# An antibody Fv against a regulator of ribonuclease activity B domain

The starting design was an antibody Fv modelled across the strands and adjoining loops of a regulator of ribonuclease activity B domain-containing protein from Alphaproteobacteria. All structures and outcomes here were computed, and no affinity was measured.

Target: MFGLFKKKSASPKNDGVRKALAAHGDDGTLVRHVIHFAYPLDDRDPGDKDAARAIVNDEIEVTYTETDDSPGIVFEHYREVASGGFDDLTNRLEDRLATIGWDYDGWECAVATGVQE

Starting Fv: VH: QVQLVQSGGEVKKPGASVKVSCKASGYTSTNSPVSWVRQAPGQGLEWMGWIYPKNGITNYEQKFQGRVTMTTDTSTGTAYMELRSLTSDDTAVYYCAREDYDDERVSNPGAFDVWGQGTTVTVSS VL: DIQLTQSPDSLAVSLGERATINCKSSQSLGLFRRLKGYLAWYQQKPGQPPKLLIYWASTRASGVPDRFSGSGSGTDFTLTISSLQAEDVAVYYCQQSFMIPWTFGGGTKVDIK

Predicted structure:
Amino acid sequence: MFGLFKKKSASPKNDGVRKALAAHGDDGTLVRHVIHFAYPLDDRDPGDKDAARAIVNDEIEVTYTETDDSPGIVFEHYREVASGGFDDLTNRLEDRLATIGWDYDGWECAVATGVQE
Amino acid sequence: QVQLVQSGGEVKKPGASVKVSCKASGYTSTNSPVSWVRQAPGQGLEWMGWIYPKNGITNYEQKFQGRVTMTTDTSTGTAYMELRSLTSDDTAVYYCAREDYDDERVSNPGAFDVWGQGTTVTVSS
Amino acid sequence: DIQLTQSPDSLAVSLGERATINCKSSQSLGLFRRLKGYLAWYQQKPGQPPKLLIYWASTRASGVPDRFSGSGSGTDFTLTISSLQAEDVAVYYCQQSFMIPWTFGGGTKVDIK
């Protein structure tokens, strides 16, 4: 190894959200509700929500939320958001949804603090 | 149509414990927590904590930490809340509530869409 | 802890008139994302559990009549009943789920004038 280079973030977008959480004393390690957003790309068929959901369901077990933003899907689950496994998941969602003309727009959550057992 | 059915009301003496059950009818998802909320007579609502059935993780409101235990039995779809060292200040209606449910049409993250009927716990000497 | 202050404590509104209930939080109920806020509204009638009306500040829960609407963002939120019906007599609560502990407002009692 040519000296230890600082590794680039696996997900700079996720690091941005985690910095916002850290401003509230939340290091992302506690289990919290997480909401994800995905939308079909503008210059393609609005897409098949069933196909997008099939991709998501293959990766994780989630609940789907209906919103007034009817062209996209909103899906949710409970987990931590600090791990490499979380970044691997969001990267796979982005890559796989892109194969059917969908954009993985990202995620958000409320602040999780306190003690979890 | 998910329904939460709670155990019957109880009268307890100070220092005793109470364990309230909450059974889901038609509820099969472990992807969302079960919360417990109480309401003292003539008063507002107070969140006590939640349990995530998928892995048993709990998060308790600080004032109940050490006095409350929340558990689930996923084989029966039942959540439990045990509150120990009861005082007259614990006299209340205790509700279980679900933040979302396994309904292909609807989810309400961070909000309580389905509530149990409530369990009245009266603590008197 | 996030404190939610509802106003007024009670109001009387004529049938068919507009009822407006305010909820103010001690801090913002969201980060910088697309949701208007982690804020819900509930209706509670005597002897009954609360019933969810609104979540994410403005999204109407399934089966809730169109006369109920939520608005606001950040720290200031409003529940509006556009045309009060007799069955709307109840106590209304706001609730935040942005930060643990999840907290409720003190309630607003709505009566018919």

Binder residues carry H: or L: for the heavy or light chain, numbered sequentially along each, and target residues have no prefix. The heavy chain covered V31, E61, E76, Y78 and the C-terminal tail. The light chain reached from helical V17–H24 across to D105–V111.

## CDR-L1 along the E108 strand

With L:L35H in place, the target was predicted to be engaged better than by the starting design. Leucine had packed on E108, whereas histidine only grazed it, and H:N59 gained a hydrogen bond to the V115 backbone. A polar ring may suit an acidic neighbour better than leucine does. This candidate became the incumbent.

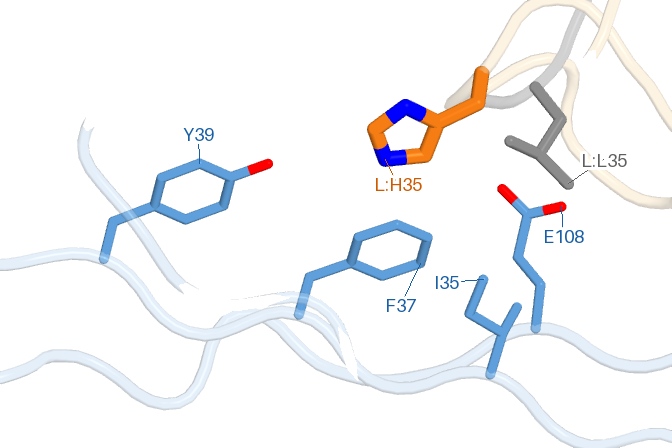
L:L35H near I35, F37, Y39 and E108, with the old side chain gray, the new one orange and target residues blue. Dashes in these pictures mark polar contacts in a single prediction; the text goes by what most predictions agree on, which may be fewer bonds.

As a variant of the incumbent, L:R34T/L:Y38F was a far weaker predicted binder and was dropped. Arginine had packed on F37 and E108 and hydrogen-bonded to the D105 backbone, while threonine made no lasting contact. Phenylalanine, lacking the hydroxyl, lost tyrosine's hydrogen bonds to H33 and the A110 backbone. L:R33 stepped in at F37 and D105, evidently not enough, and either swap could have been responsible.

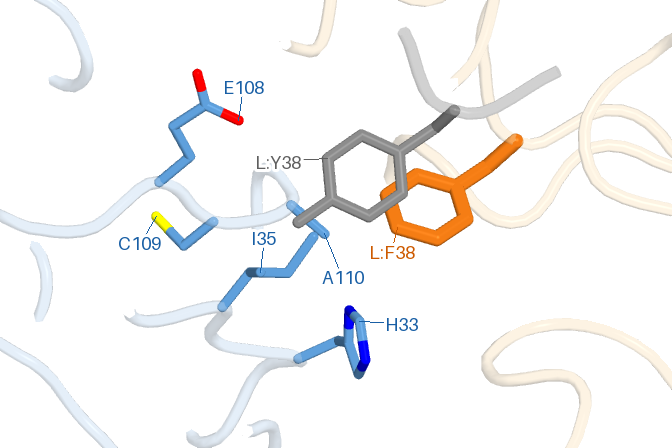
L:Y38F with H33, I35, E108, C109 and A110.

## The Y78 patch and its surroundings

The next candidate, H:Y52L/H:Y101R, was a predicted improvement and became the incumbent. Leucine kept the packing on Y78 but gave up tyrosine's hydrogen bond to its backbone. Arginine made no settled contact where H:Y101 had engaged T63 and E76. These losses do not explain the gain, though added positive charge might suit this acidic surface.

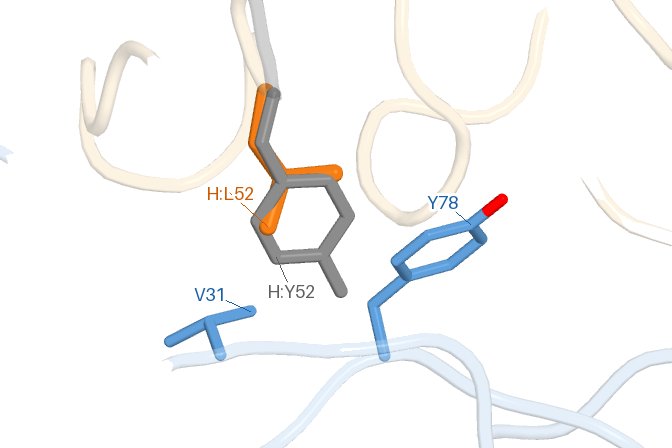
H:Y52L with V31 and Y78.

Predicted affinity after H:V106L stood level with the incumbent's. Valine had brushed T63 and Y64; the longer leucine packed on Y64, and H:S107 gained a hydrogen bond to T63. The closer fit brought no clear benefit, and the swap was set aside.

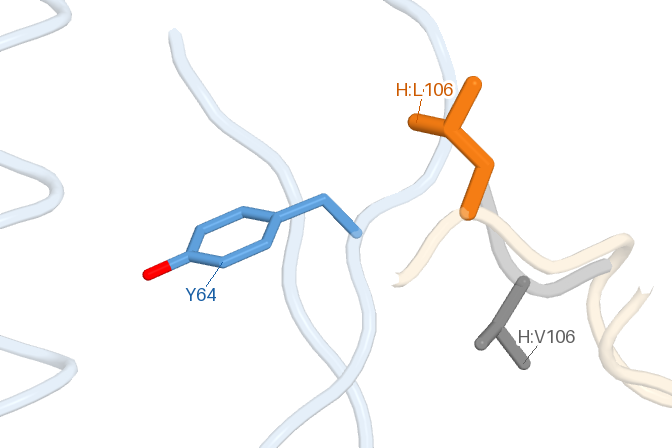
H:V106L beside Y64, with the old binder laid onto the new pose.

Here L:I100A kept computed binding steady and was not retained. Isoleucine had scarcely met V111, and alanine only skimmed V111 and T113, so the larger side chain probably contributed little. H:I57 gained packing on V31, while H:N59 lost hydrogen bonds to the tail.

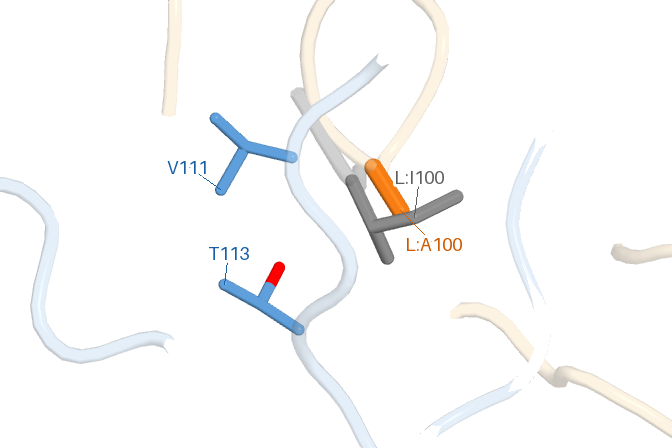
L:I100A near V111 and T113.

The binder with H:W50S/H:P109R was expected to bind far less avidly than the incumbent and was discarded. Tryptophan had packed on V31, and proline had lain lightly against H33. The candidate could not be placed reliably, so its contacts are unknown. Removing a large aromatic or replacing a rigid proline could each have unsettled the interface.

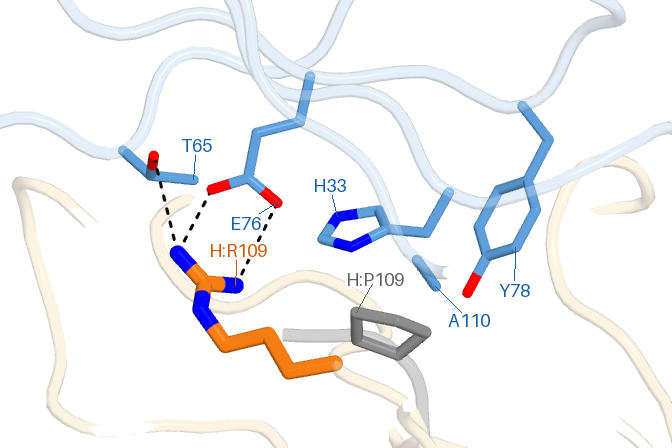
H:P109R with H33, T65, E76, Y78 and A110.

## The CDR1 loops

With L:F32R in place, predicted engagement was worse, and the incumbent stayed. Phenylalanine had packed on V17, A20 and E108, its backbone hydrogen-bonding to E108. Arginine packed on E108 and formed a salt bridge there, but left the helix. Covering that nonpolar patch apparently mattered more than pairing charges.

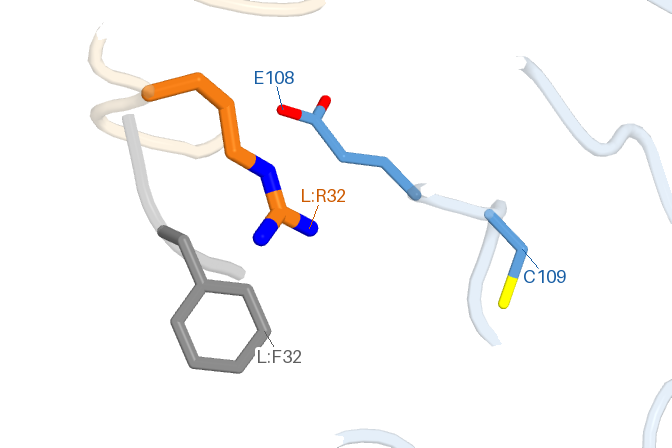
L:F32R near E108 and C109, with the old binder laid onto the new pose.

As a variant of the incumbent, H:N31R was an equally effective binder in the model and was not kept. Asparagine's hydrogen bond to the E61 backbone gave way to packing and a salt bridge with E61. This looked like an even trade, perhaps because water competes well for charges on a loop.

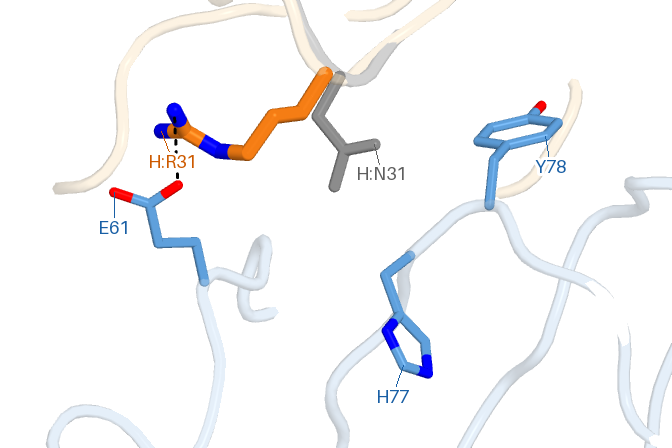
H:N31R with E61, H77 and Y78.

## The E61–E66 loop and the heavy chain

The pair H:V106L/H:N108T registered as a predicted improvement and became the incumbent. Leucine again packed on Y64, and threonine just reached E76, where asparagine had held no stable target contact. H:Y27, H:S29 and the H:T30 backbone gained hydrogen bonds to E61. Since H:V106L alone had been neutral, H:N108T probably made the difference, by itself or with the leucine, perhaps by shaping CDR-H3.

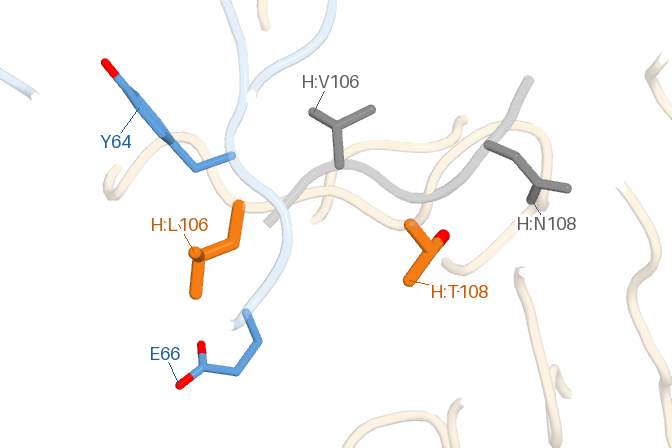
H:V106L/H:N108T near Y64 and E66, with the old binder laid onto the new pose.

Predicted affinity after H:L52G fell far below the incumbent's, and the swap was rejected. Leucine had packed on Y78; with glycine, no trustworthy pose emerged. Tyrosine and leucine had both served here, suggesting a need for hydrophobic bulk, although glycine may also have loosened the loop.

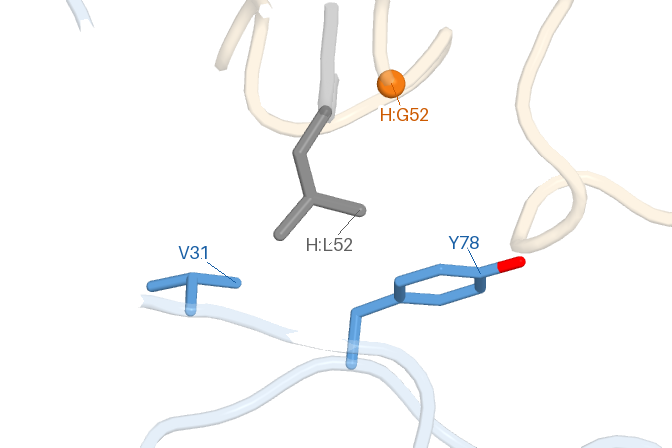
H:L52G with V31 and Y78.

Here H:N31Q/H:S107T lowered predicted binding and was dropped. Glutamine still contacted E61, but without asparagine's bond to its backbone, and the neighbouring CDR-H1 bonds to E61 disappeared. Threonine kept serine's hydrogen bond to E76 while losing the one to T63 and the backbone pairing with Y64. Its methyl may have crowded the site, though the swaps were not separated.

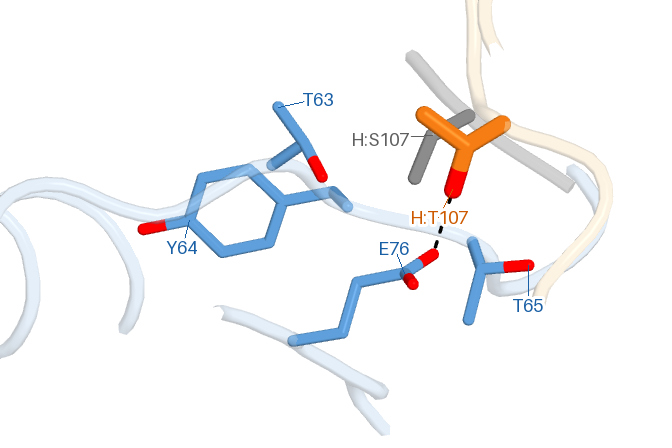
H:S107T with T63, Y64, T65 and E76.

The binder with H:S32D/H:L106I was expected to bind about as avidly as the incumbent, which stayed. Serine had only brushed T63 and Y78. Aspartate hydrogen-bonded to T63 but brought its negative charge near E76, possibly cancelling the benefit. Isoleucine packed on E66 where leucine had met Y64.

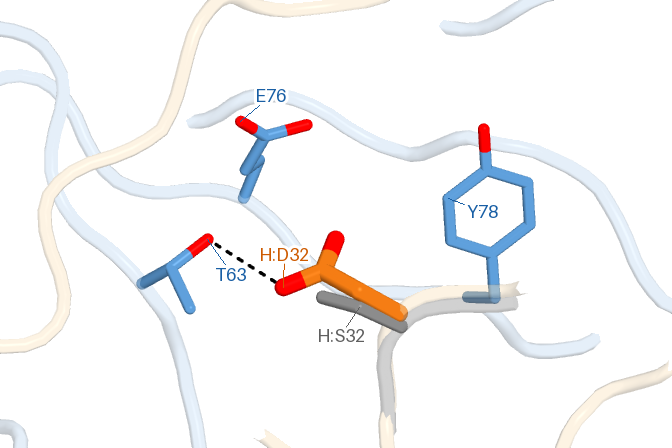
H:S32D with T63, E76 and Y78.

## The target's tail and the CDR3 loops

With H:T58I in place, the target was predicted to be engaged about as well, and the swap was not adopted. Both residues bonded backbone to backbone with E117, which plausibly made the side chain unimportant. H:Y60 gained packing on E117, while H:Y27 and H:T30 released E61 at no evident net cost.

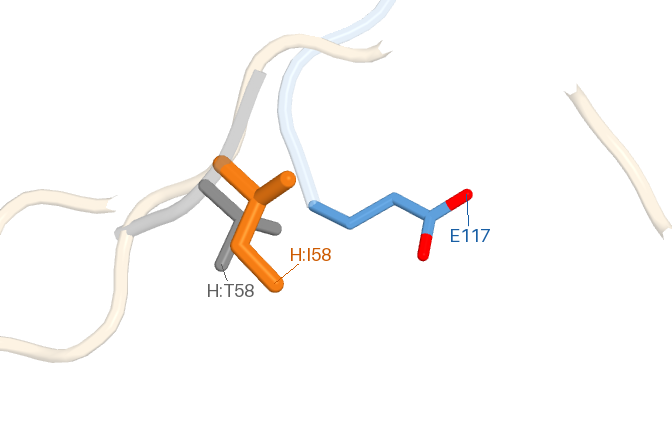
H:T58I beside E117.

As a variant of the incumbent, H:S107Q was a weaker predicted binder and was discarded. Glutamine packed on T63 and E76 and kept the E76 hydrogen bond. Like threonine, it lost the T63 hydrogen bond and the Y64 backbone pairing, and CDR-H1 again lost bonds to E61. Serine's small size probably let the backbones approach each other.

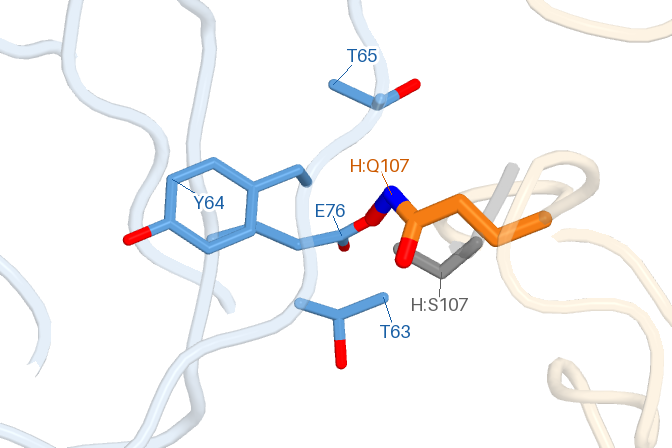
H:S107Q with T63, Y64, T65 and E76.

The candidate H:P109R/L:W102Y showed essentially no predicted change and was not kept. Proline had packed on I35, T65 and E76; arginine packed on I35, T65 and V74, its backbone bonding to E76. Tyrosine lost tryptophan's contact with Y78. Arginine's acceptance here cast suspicion on H:W50S in the earlier pair, although the background had changed.

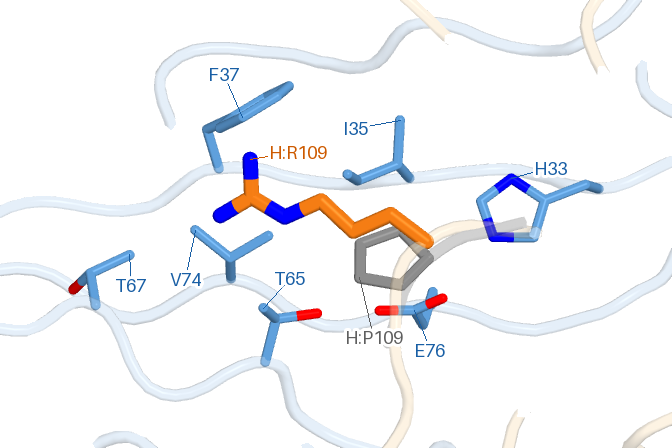
H:P109R with H33, I35, F37, T65, T67, V74 and E76.

Predicted affinity after L:F98Q stood above the incumbent's, and the swap was kept. Glutamine gave up the ring's packing on H24, A110 and V111 but preserved the backbone pairing with V111. L:R34 gained a salt bridge to E108, and L:Y38 a hydrogen bond to it. Removing the ring may have let CDR-L1 settle against that acid.

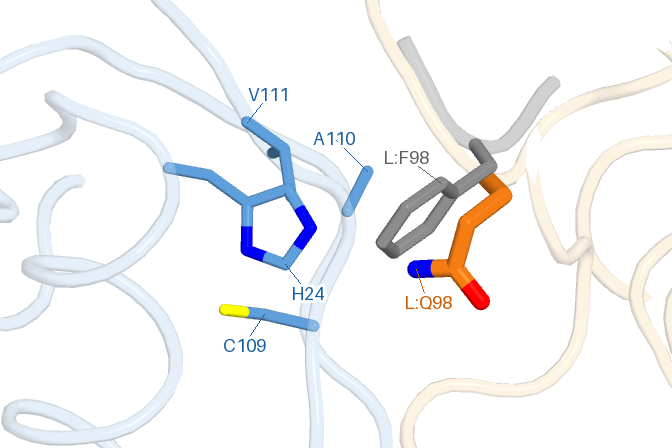
L:F98Q with H24, C109, A110 and V111.

## The assembled interface

The best design carried H:Y52L/H:Y101R/H:V106L/H:N108T and L:L35H/L:F98Q. It was predicted to bind far better than the starting Fv, with a confidently modelled interface.

Final Fv: VH: QVQLVQSGGEVKKPGASVKVSCKASGYTSTNSPVSWVRQAPGQGLEWMGWILPKNGITNYEQKFQGRVTMTTDTSTGTAYMELRSLTSDDTAVYYCAREDRDDERLSTPGAFDVWGQGTTVTVSS VL: DIQLTQSPDSLAVSLGERATINCKSSQSLGLFRRHKGYLAWYQQKPGQPPKLLIYWASTRASGVPDRFSGSGSGTDFTLTISSLQAEDVAVYYCQQSQMIPWTFGGGTKVDIK

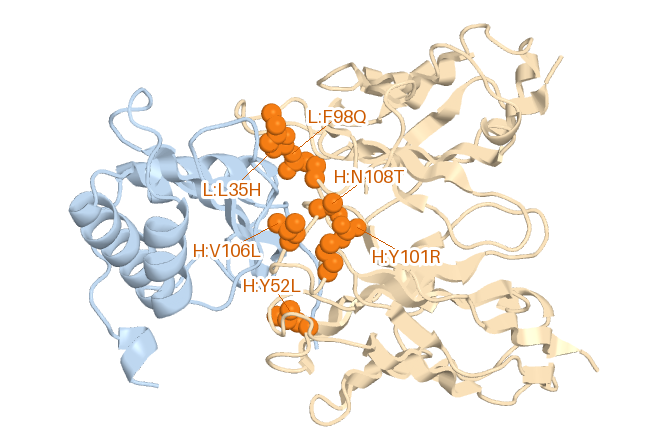
The final complex, with the target pale blue, the binder pale orange and side chains that differ from the start as orange spheres.

The predictions favored hydrophobic bulk at H:52 against Y78, probably supported by H:W50 over V31, and a nonpolar ring at L:F32 against V17. They favored a small hydroxyl side chain at H:S107, bonding to T63 and E76 while its backbone paired with Y64, with H:L106 and H:T108 alongside. Around E108 they favored polar or basic partners, namely L:R34, L:H35 and L:Y38, and at L:98 they preferred glutamine to phenylalanine, with the backbone still paired to V111.

They argued against stripping the side chain from H:52, enlarging H:107, or replacing L:R34 and L:Y38 together. New salt bridges from H:31 or L:32 brought no predicted gain, least of all when they cost nonpolar packing.